# Nanobody side chains at a helical face of a DUF3263 protein

An exposed phenylalanine flanked by a glutamine and arginines poses a mixed chemical problem: a binder must cover an oily ring while accommodating polar and charged neighbours that are costly to strip of water. A nanobody faced such a site on the DUF3263 domain-containing protein of Amnibacterium flavum. All structures and outcomes here were predicted by computation, and none was checked by experiment.

Target sequence: MEDMLPPEELSLLTFQDTHPQHRGAKEAAIRTRFGIGSARFYQRVHSLVRRPDVVAEYPQLAFRILRLEESAEHRREERSRMRRVA

Starting nanobody: QVQLVESGGGLVQAGGSLRLSCAASGFTTDDDEFYWYRQAPGKEREWVAAINISISLTRYADSVKGRFTISRDNAKNTVYLQMNSLKPEDTAVYYCNVNLIVNDIPIGNYWGQGTQVTVSA

Predicted starting complex, target first:
């Protein structure tokens, strides 16, 4: 029996994949489409792309999202480090 | 124009090792996502490993974790799959795949022709 991601959870991933950059319109669309705020949206996406069954079924989708998260974390760490030095 | 050429496949006894190579040409970027897939006879093609070149992010299918390592030669546009502790279940054609990324947007996805790996009991 195949592992199947529920349609609602797949929609979170596909929305992130097609809207990778955060903008004001994205926040409104997230609330309208999913009924949640952007922080909750990103937390759910973060959890989903770390599930082994999700990665096995949608490897390229998950990996693209993981790359975006890693890049954002690196930028936040650089800004924090630079503030301490300044 | 984009070309991926796999090599390093062959016949090996269970418990042995092989190193696959994927030589890439026809593009230059540092955001590409490289993948290894495999397809056993009569089965669907399945994902094995992934690497993002620029941030050294790697991921593995559970069936190969701890046994396989994906890596890149910094001096060449070549991705490797080091396969250790091979099992008969690893027998498959192994494919290299690249997803080209520009400004976080995928612009192309390309496959190699595959290399056969056969693991005898």
């Amino acid at each position: 029996m195949e592992d199947m991601l529920p349609p609602e959870e797949l929609s979170l991933l596909t929305f992130q994949d097609t809207h990778p950059q955060h903008r004001g319109a994205k926040e409104a669309a997230i609330r309208t489409r999913f009924g949640i705020g952007s922080a909750r949206f990103y937390q759910r996406v973060h959890s989903l792309v770390r599930r082994p069954d999700v990665v096995a079924e949608y490897p390229q989708l998950a990996f693209r999202i993981l790359r975006l998260e890693e890049s954002a974390e690196h930028r936040r760490e650089e800004r924090s480090r630079m503030r301490r030095v300044a | 124009q984009v070309q991926l050429v796999e090599s390093g496949g062959g016949l090996v006894q269970a418990g042995g090792s092989l190193r696959l190579s994927c030589a890439a040409s026809g593009f230059t970027t540092d955001d590409d996502e490289f993948y290894w897939y495999r397809q056993a006879p009569g089965k669907e093609r399945e994902w094995v490993a992934a690497i993002n070149i620029s941030i050294s992010l790697t991921r593995y299918a559970d069936s190969v974790k701890g046994r396989f390592t994906i890596s890149r030669d910094n001096a060449k546009n070549t991705v490797y799959l080091q396969m250790n502790s091979l099992k008969p279940e690893d027998t498959a054609v192994y494919y290299c795949n690249v997803n080209l990324i520009v400004n976080d947007i995928p612009i192309g996805n390309y496959w190699g022709q595959g290399t056969q790996v056969t693991v005898s009991a």

Residues are numbered sequentially along each chain, not by an antibody scheme. Each round mutated the parent, meaning the best nanobody so far.

## CDR1 against the aromatic patch

In round 1, for Tyr35→Leu, the model expected binding to fall steeply. The tyrosine had rested against target Gln60 and Phe63, and without it no reliable complex emerged. Leucine probably could not replace a broad ring suited to both an amide and an aromatic neighbour.

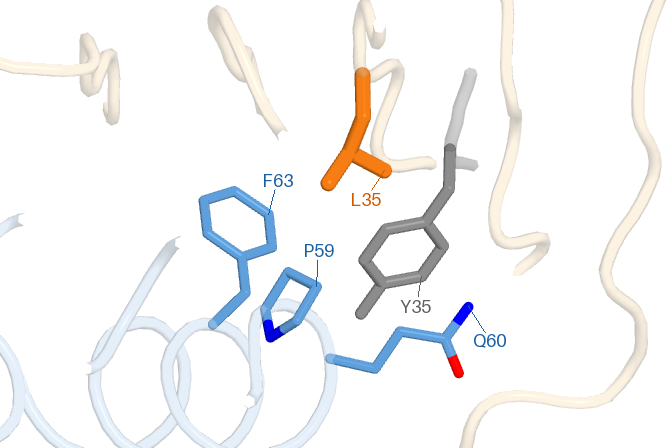
Tyr35→Leu beside target Pro59, Gln60 and Phe63, with the old side chain gray, the new one orange and target residues blue. The close-ups each come from a single predicted structure, whose polar contacts are dashed; only those that persist from model to model count as bonds in the text.

After Glu33→Arg in round 2, the modelled interface was plausibly far less stable. The glutamate had touched target Phe63 and Arg64 and formed a salt bridge with Arg67. The variant could not be placed with confidence, perhaps because it brought a positive charge between those arginines.

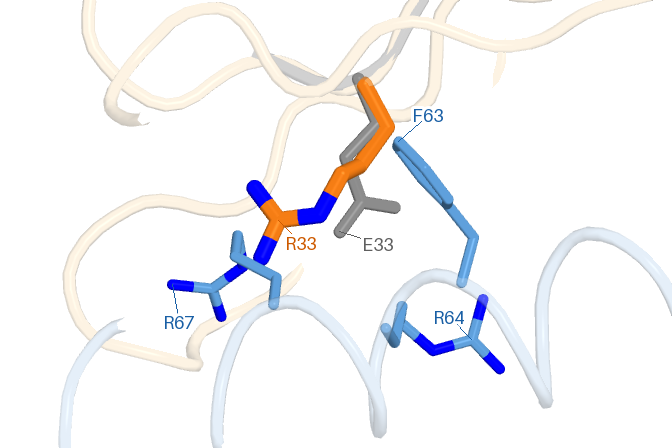
Glu33→Arg laid onto the parent's pose, with target Phe63, Arg64 and Arg67.

## CDR3 and its neighbours along the helix

Incorporating Asn99→Glu in round 3 was predicted to boost affinity. The CDR3 asparagine had only grazed target Gln60 and Arg64, whereas glutamate lay against Arg64 and paired with its charge. Engaging that arginine apparently outweighed the contacts lost between binder Glu33 and target Arg64, and binder Asn52 and target Arg67. This variant became the parent.

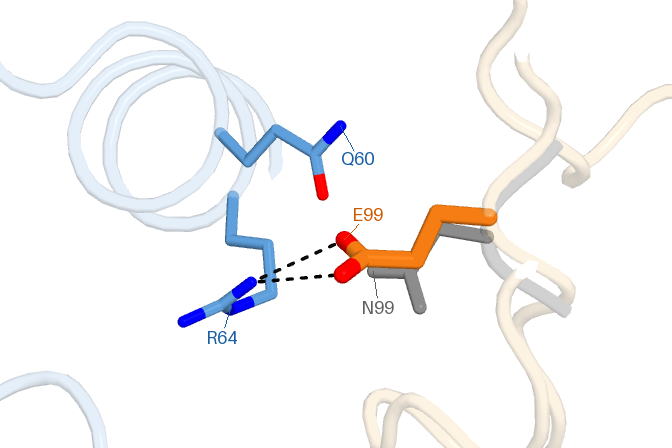
Asn99→Glu with target Gln60 and Arg64.

In round 4, with Glu33→Trp + Tyr35→Leu + Asp104→Glu + Asn109→Leu, the predicted interaction suffered badly. In the parent, Glu33 and Asp104 had paired with target Arg67, and Asn109 had hydrogen-bonded to target Gln60. The variant had no dependable pose. Tyr35→Leu was a suspect, given round 1, but its share could not be separated.

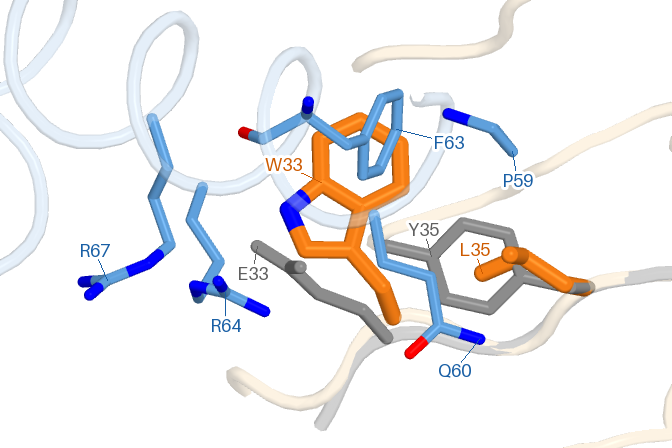
Glu33→Trp + Tyr35→Leu laid onto the parent's pose, with target Pro59, Gln60, Phe63, Arg64 and Arg67.

According to the round 5 prediction, the Ala50→Val + Leu57→Ser + Pro106→Ser + Asn109→Gly variant bound worse than the parent. Binder Val50 still met target Phe63, but Ser57 gave up target Phe63 and Leu66, Ser106 scarcely reached target Arg64, and Gly109 lost the hydrogen bond to target Gln60. New salt bridges to target Glu70 and Arg75 seemingly did not repay the combined losses.

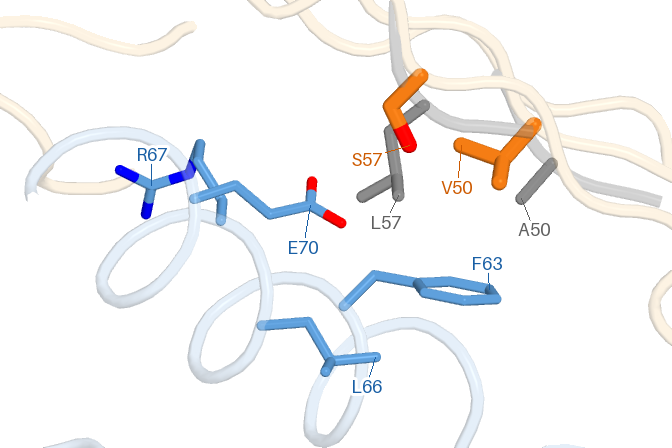
Leu57→Ser + Ala50→Val with target Phe63, Leu66, Arg67 and Glu70.

Round 6 brought Ile101→Asp; relative to the parent, computed binding deteriorated sharply. This CDR3 isoleucine had only brushed target Arg64 and Arg67. Aspartate gained a salt bridge to the latter, while the binder's framework Tyr37 lost its hydrogen bond to target Gln60. Those contacts hardly explained so large a drop, though crowding another acid near binder Glu33, Glu99 and Asp104 may have been costly.

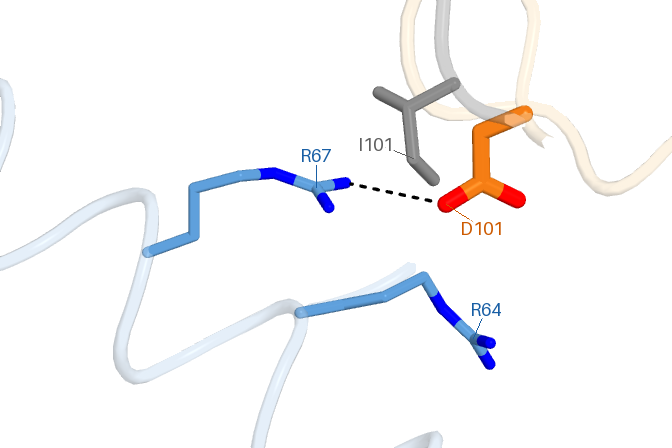
Ile101→Asp with target Arg64 and Arg67.

For Ile101→Ala in round 7, the model expected binding to fall. Alanine stayed at the fringe of target Arg67, against which binder Glu33 now packed. The contacts offered no clear cause, but both substitutions suggested that isoleucine's nonpolar bulk helped shape the loop.

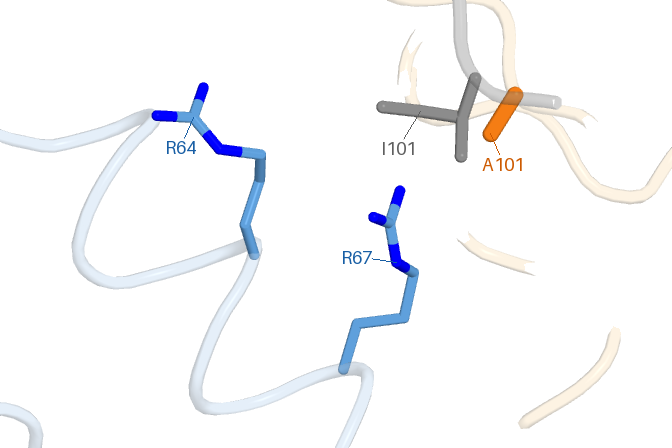
Ile101→Ala with target Arg64 and Arg67.

## Around target Phe63 and Gln60

The computed interface after Asn52→Trp, in round 8, was plausibly less stable. The CDR2 asparagine had touched target Phe63, and tryptophan also reached Arg67 and Ser71. Binder Ile55, however, lost its hold on target Arg67, suggesting that the large ring gained ground at a neighbour's expense.

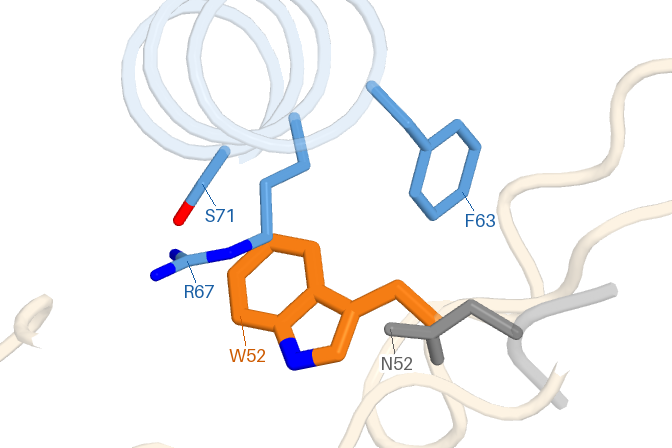
Asn52→Trp with target Phe63, Arg67 and Ser71.

Introducing Asn97→Tyr in round 9 was predicted to reduce affinity. Binder Asn97 and Asn109, both in CDR3, had hydrogen-bonded to target Gln60. Tyrosine merely leaned on it, and both bonds disappeared, probably leaving the glutamine's amide short of polar partners.

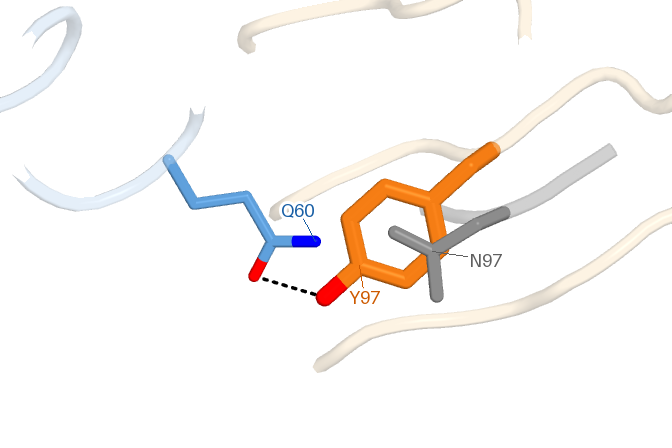
Asn97→Tyr with target Gln60.

With Leu57→Phe in round 10, the modelled interaction suffered. Either side chain reached target Phe63 and Leu66 from CDR2, but with phenylalanine present, binder Asn52 lost the former and binder Arg59 the latter. The rigid ring may have disturbed local packing, at a cost that a new salt bridge from binder Asp104 to target Arg75 did not cover.

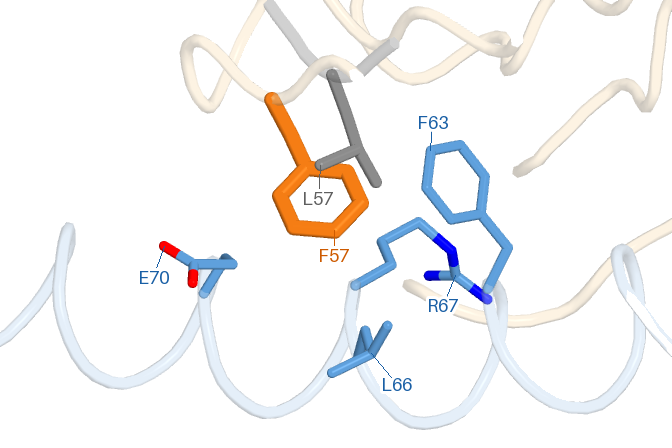
Leu57→Phe with target Phe63, Leu66, Arg67 and Glu70.

In round 11, the Asn52→Val variant was predicted to bind about as well as the parent. Valine kept the contact with target Phe63 and added Arg67, while binder Leu57 and Arg59 slipped off target Leu66. Gain and loss appeared to cancel, and the parent stayed.

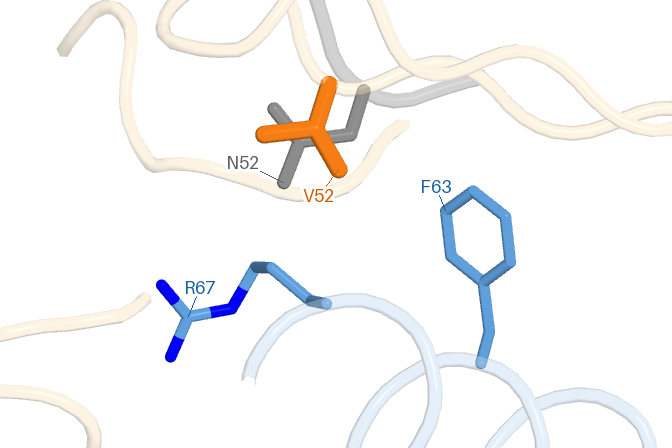
Asn52→Val with target Phe63 and Arg67.

Round 12 tested Glu33→Leu; relative to the parent, predicted binding improved. Leucine gave up the salt bridge to target Arg67 but lay against both Phe63 and Arg64. Binder Asp31 took over the bridge and framework Trp47 reached target Phe63, although CDR2 lost some packing. A nonpolar side chain plausibly suited the ring and the arginine's hydrocarbon stem better than an acid did. Leu33 joined Glu99 in the parent.

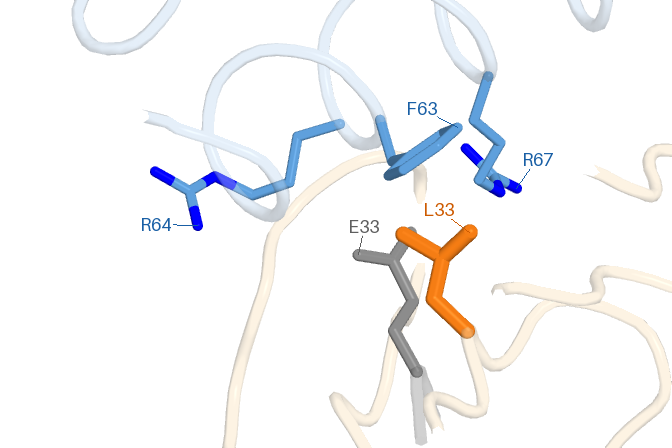
Glu33→Leu with target Phe63, Arg64 and Arg67.

## The rim and centre of the interface

For Asn52→Gly + Leu57→Tyr + Ile101→Leu + Asp104→Tyr in round 13, the model expected binding to weaken. Binder Tyr57 spread from target Phe63 to Leu66, Arg67 and Glu70, and binder Leu101 shifted from target Arg67 to Arg64. Binder Tyr104 reached target Pro20 but forfeited salt bridges to Arg67 and Arg75, while binder Gly52 made almost no contact. Broader aromatic coverage may not have repaid the lost charge pairing, though no single mutation could be blamed.

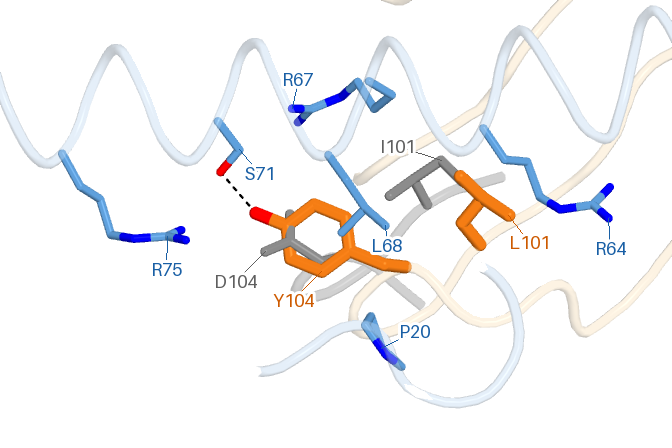
Asp104→Tyr + Ile101→Leu with target Pro20, Arg64, Arg67, Leu68, Ser71 and Arg75.

After Ile105→Asn in round 14, the modelled interface was plausibly as stable as before. Both side chains only skimmed target Pro20, so polarity seemed to matter little at this edge of CDR3. The parent kept isoleucine.

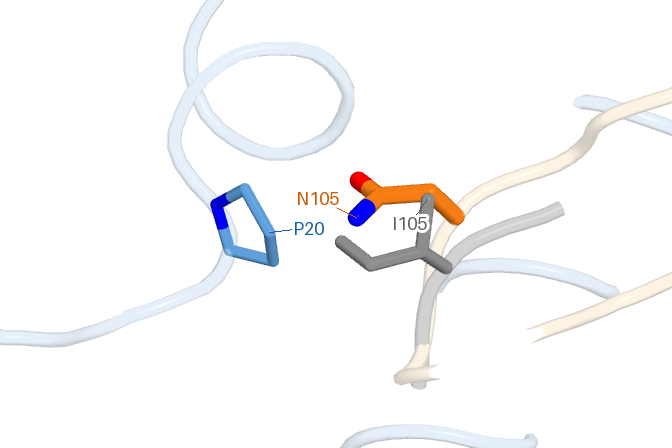
Ile105→Asn with target Pro20.

Incorporating Tyr35→Arg in round 15 was predicted to reduce affinity greatly. No trustworthy arrangement replaced the one in which tyrosine covered target Gln60 and Phe63. With both leucine and arginine faring so poorly, the position appeared to need tyrosine's flat ring.

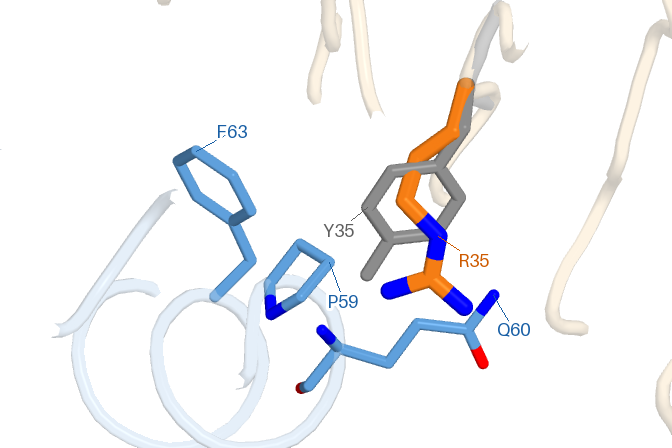
Tyr35→Arg laid onto the parent's pose, with target Pro59, Gln60 and Phe63.

In round 16, with Thr28→Ile + Asn52→Val + Arg59→Gln + Pro106→Gln, the predicted interaction benefited. Binder Ile28, like threonine, made no lasting contact. Val52 added target Phe63, Gln59 retained it, and Gln106 eased away from target Arg64. Elsewhere, binder Leu57 gained target Leu66 and Glu70, and binder Glu99 gained target Gln60, while the contacts that binder Asp31 and Trp47 had acquired in round 12 vanished. Better CDR2 packing was a possible explanation, but valine alone had been neutral in an earlier parent, so credit belonged to the set. All four were carried forward.

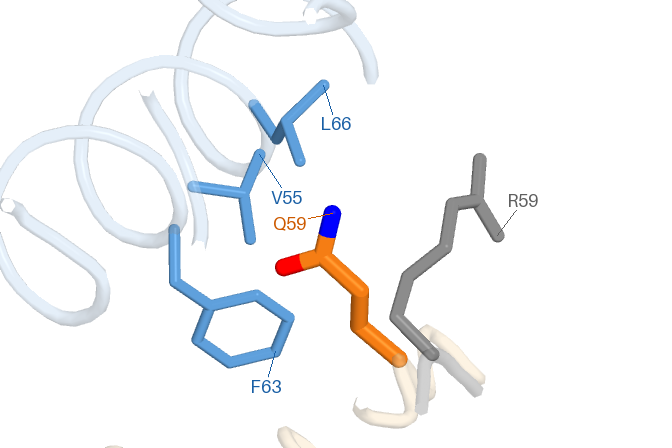
Arg59→Gln with target Val55, Phe63 and Leu66.

According to the round 17 prediction, the reversion Glu99→Asn bound much like the parent. Asparagine replaced glutamate's packing and salt bridge with hydrogen bonds to target Gln60 and Arg64, and binder Gln106 also bonded to that arginine. Meanwhile, binder Tyr37 left target Pro59 and binder Asn109 lost its bond to target Gln60. Glutamate's earlier advantage thus seemed to depend on its surroundings, but the parent retained it.

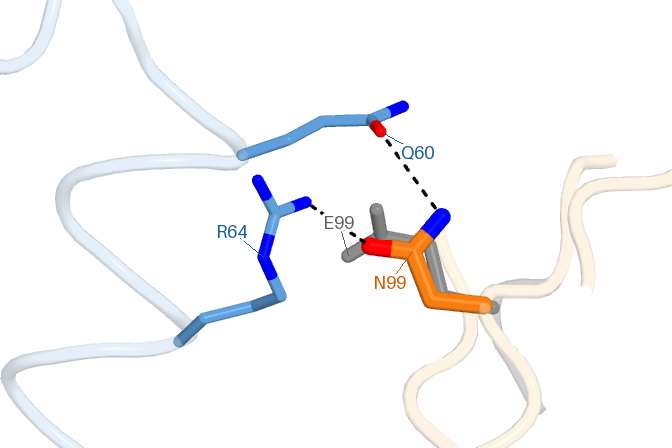
Glu99→Asn with target Gln60 and Arg64.

## The whole interface

The best design came from round 16 and was predicted to bind far better than the start. It carried Thr28→Ile + Glu33→Leu + Asn52→Val + Arg59→Gln + Asn99→Glu + Pro106→Gln.

Final nanobody: QVQLVESGGGLVQAGGSLRLSCAASGFITDDDLFYWYRQAPGKEREWVAAIVISISLTQYADSVKGRFTISRDNAKNTVYLQMNSLKPEDTAVYYCNVELIVNDIQIGNYWGQGTQVTVSA

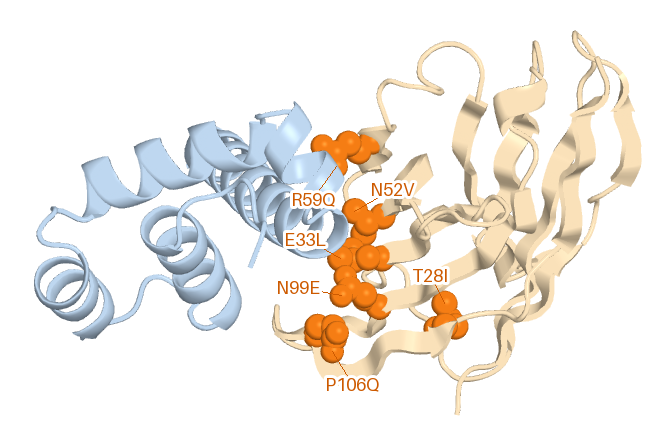
The final complex, with the target pale blue, the binder pale orange and side chains that differ from the start as orange spheres.

The predictions favored a close, largely nonpolar cover for target Phe63: tyrosine at binder position 35, leucine at 33, and modestly sized CDR2 residues such as Ala50, Val52 and Leu57. Framework Trp47 extended that surface over target Val55 and Pro59. Target Gln60 was best served by hydrogen bonds from binder Tyr37, Asn97 and Asn109. Target Arg64 suited a polar partner at binder position 99, either glutamate or, in the final setting, asparagine, while target Arg67 paired with binder Asp104.

On the binder, the predictions argued against replacing Tyr35, putting arginine at 33, shrinking or acidifying Ile101, and placing bulky aromatics at 52, 57 or 97. An added contact or salt bridge was not enough by itself, so each is best weighed against what its neighbours lose.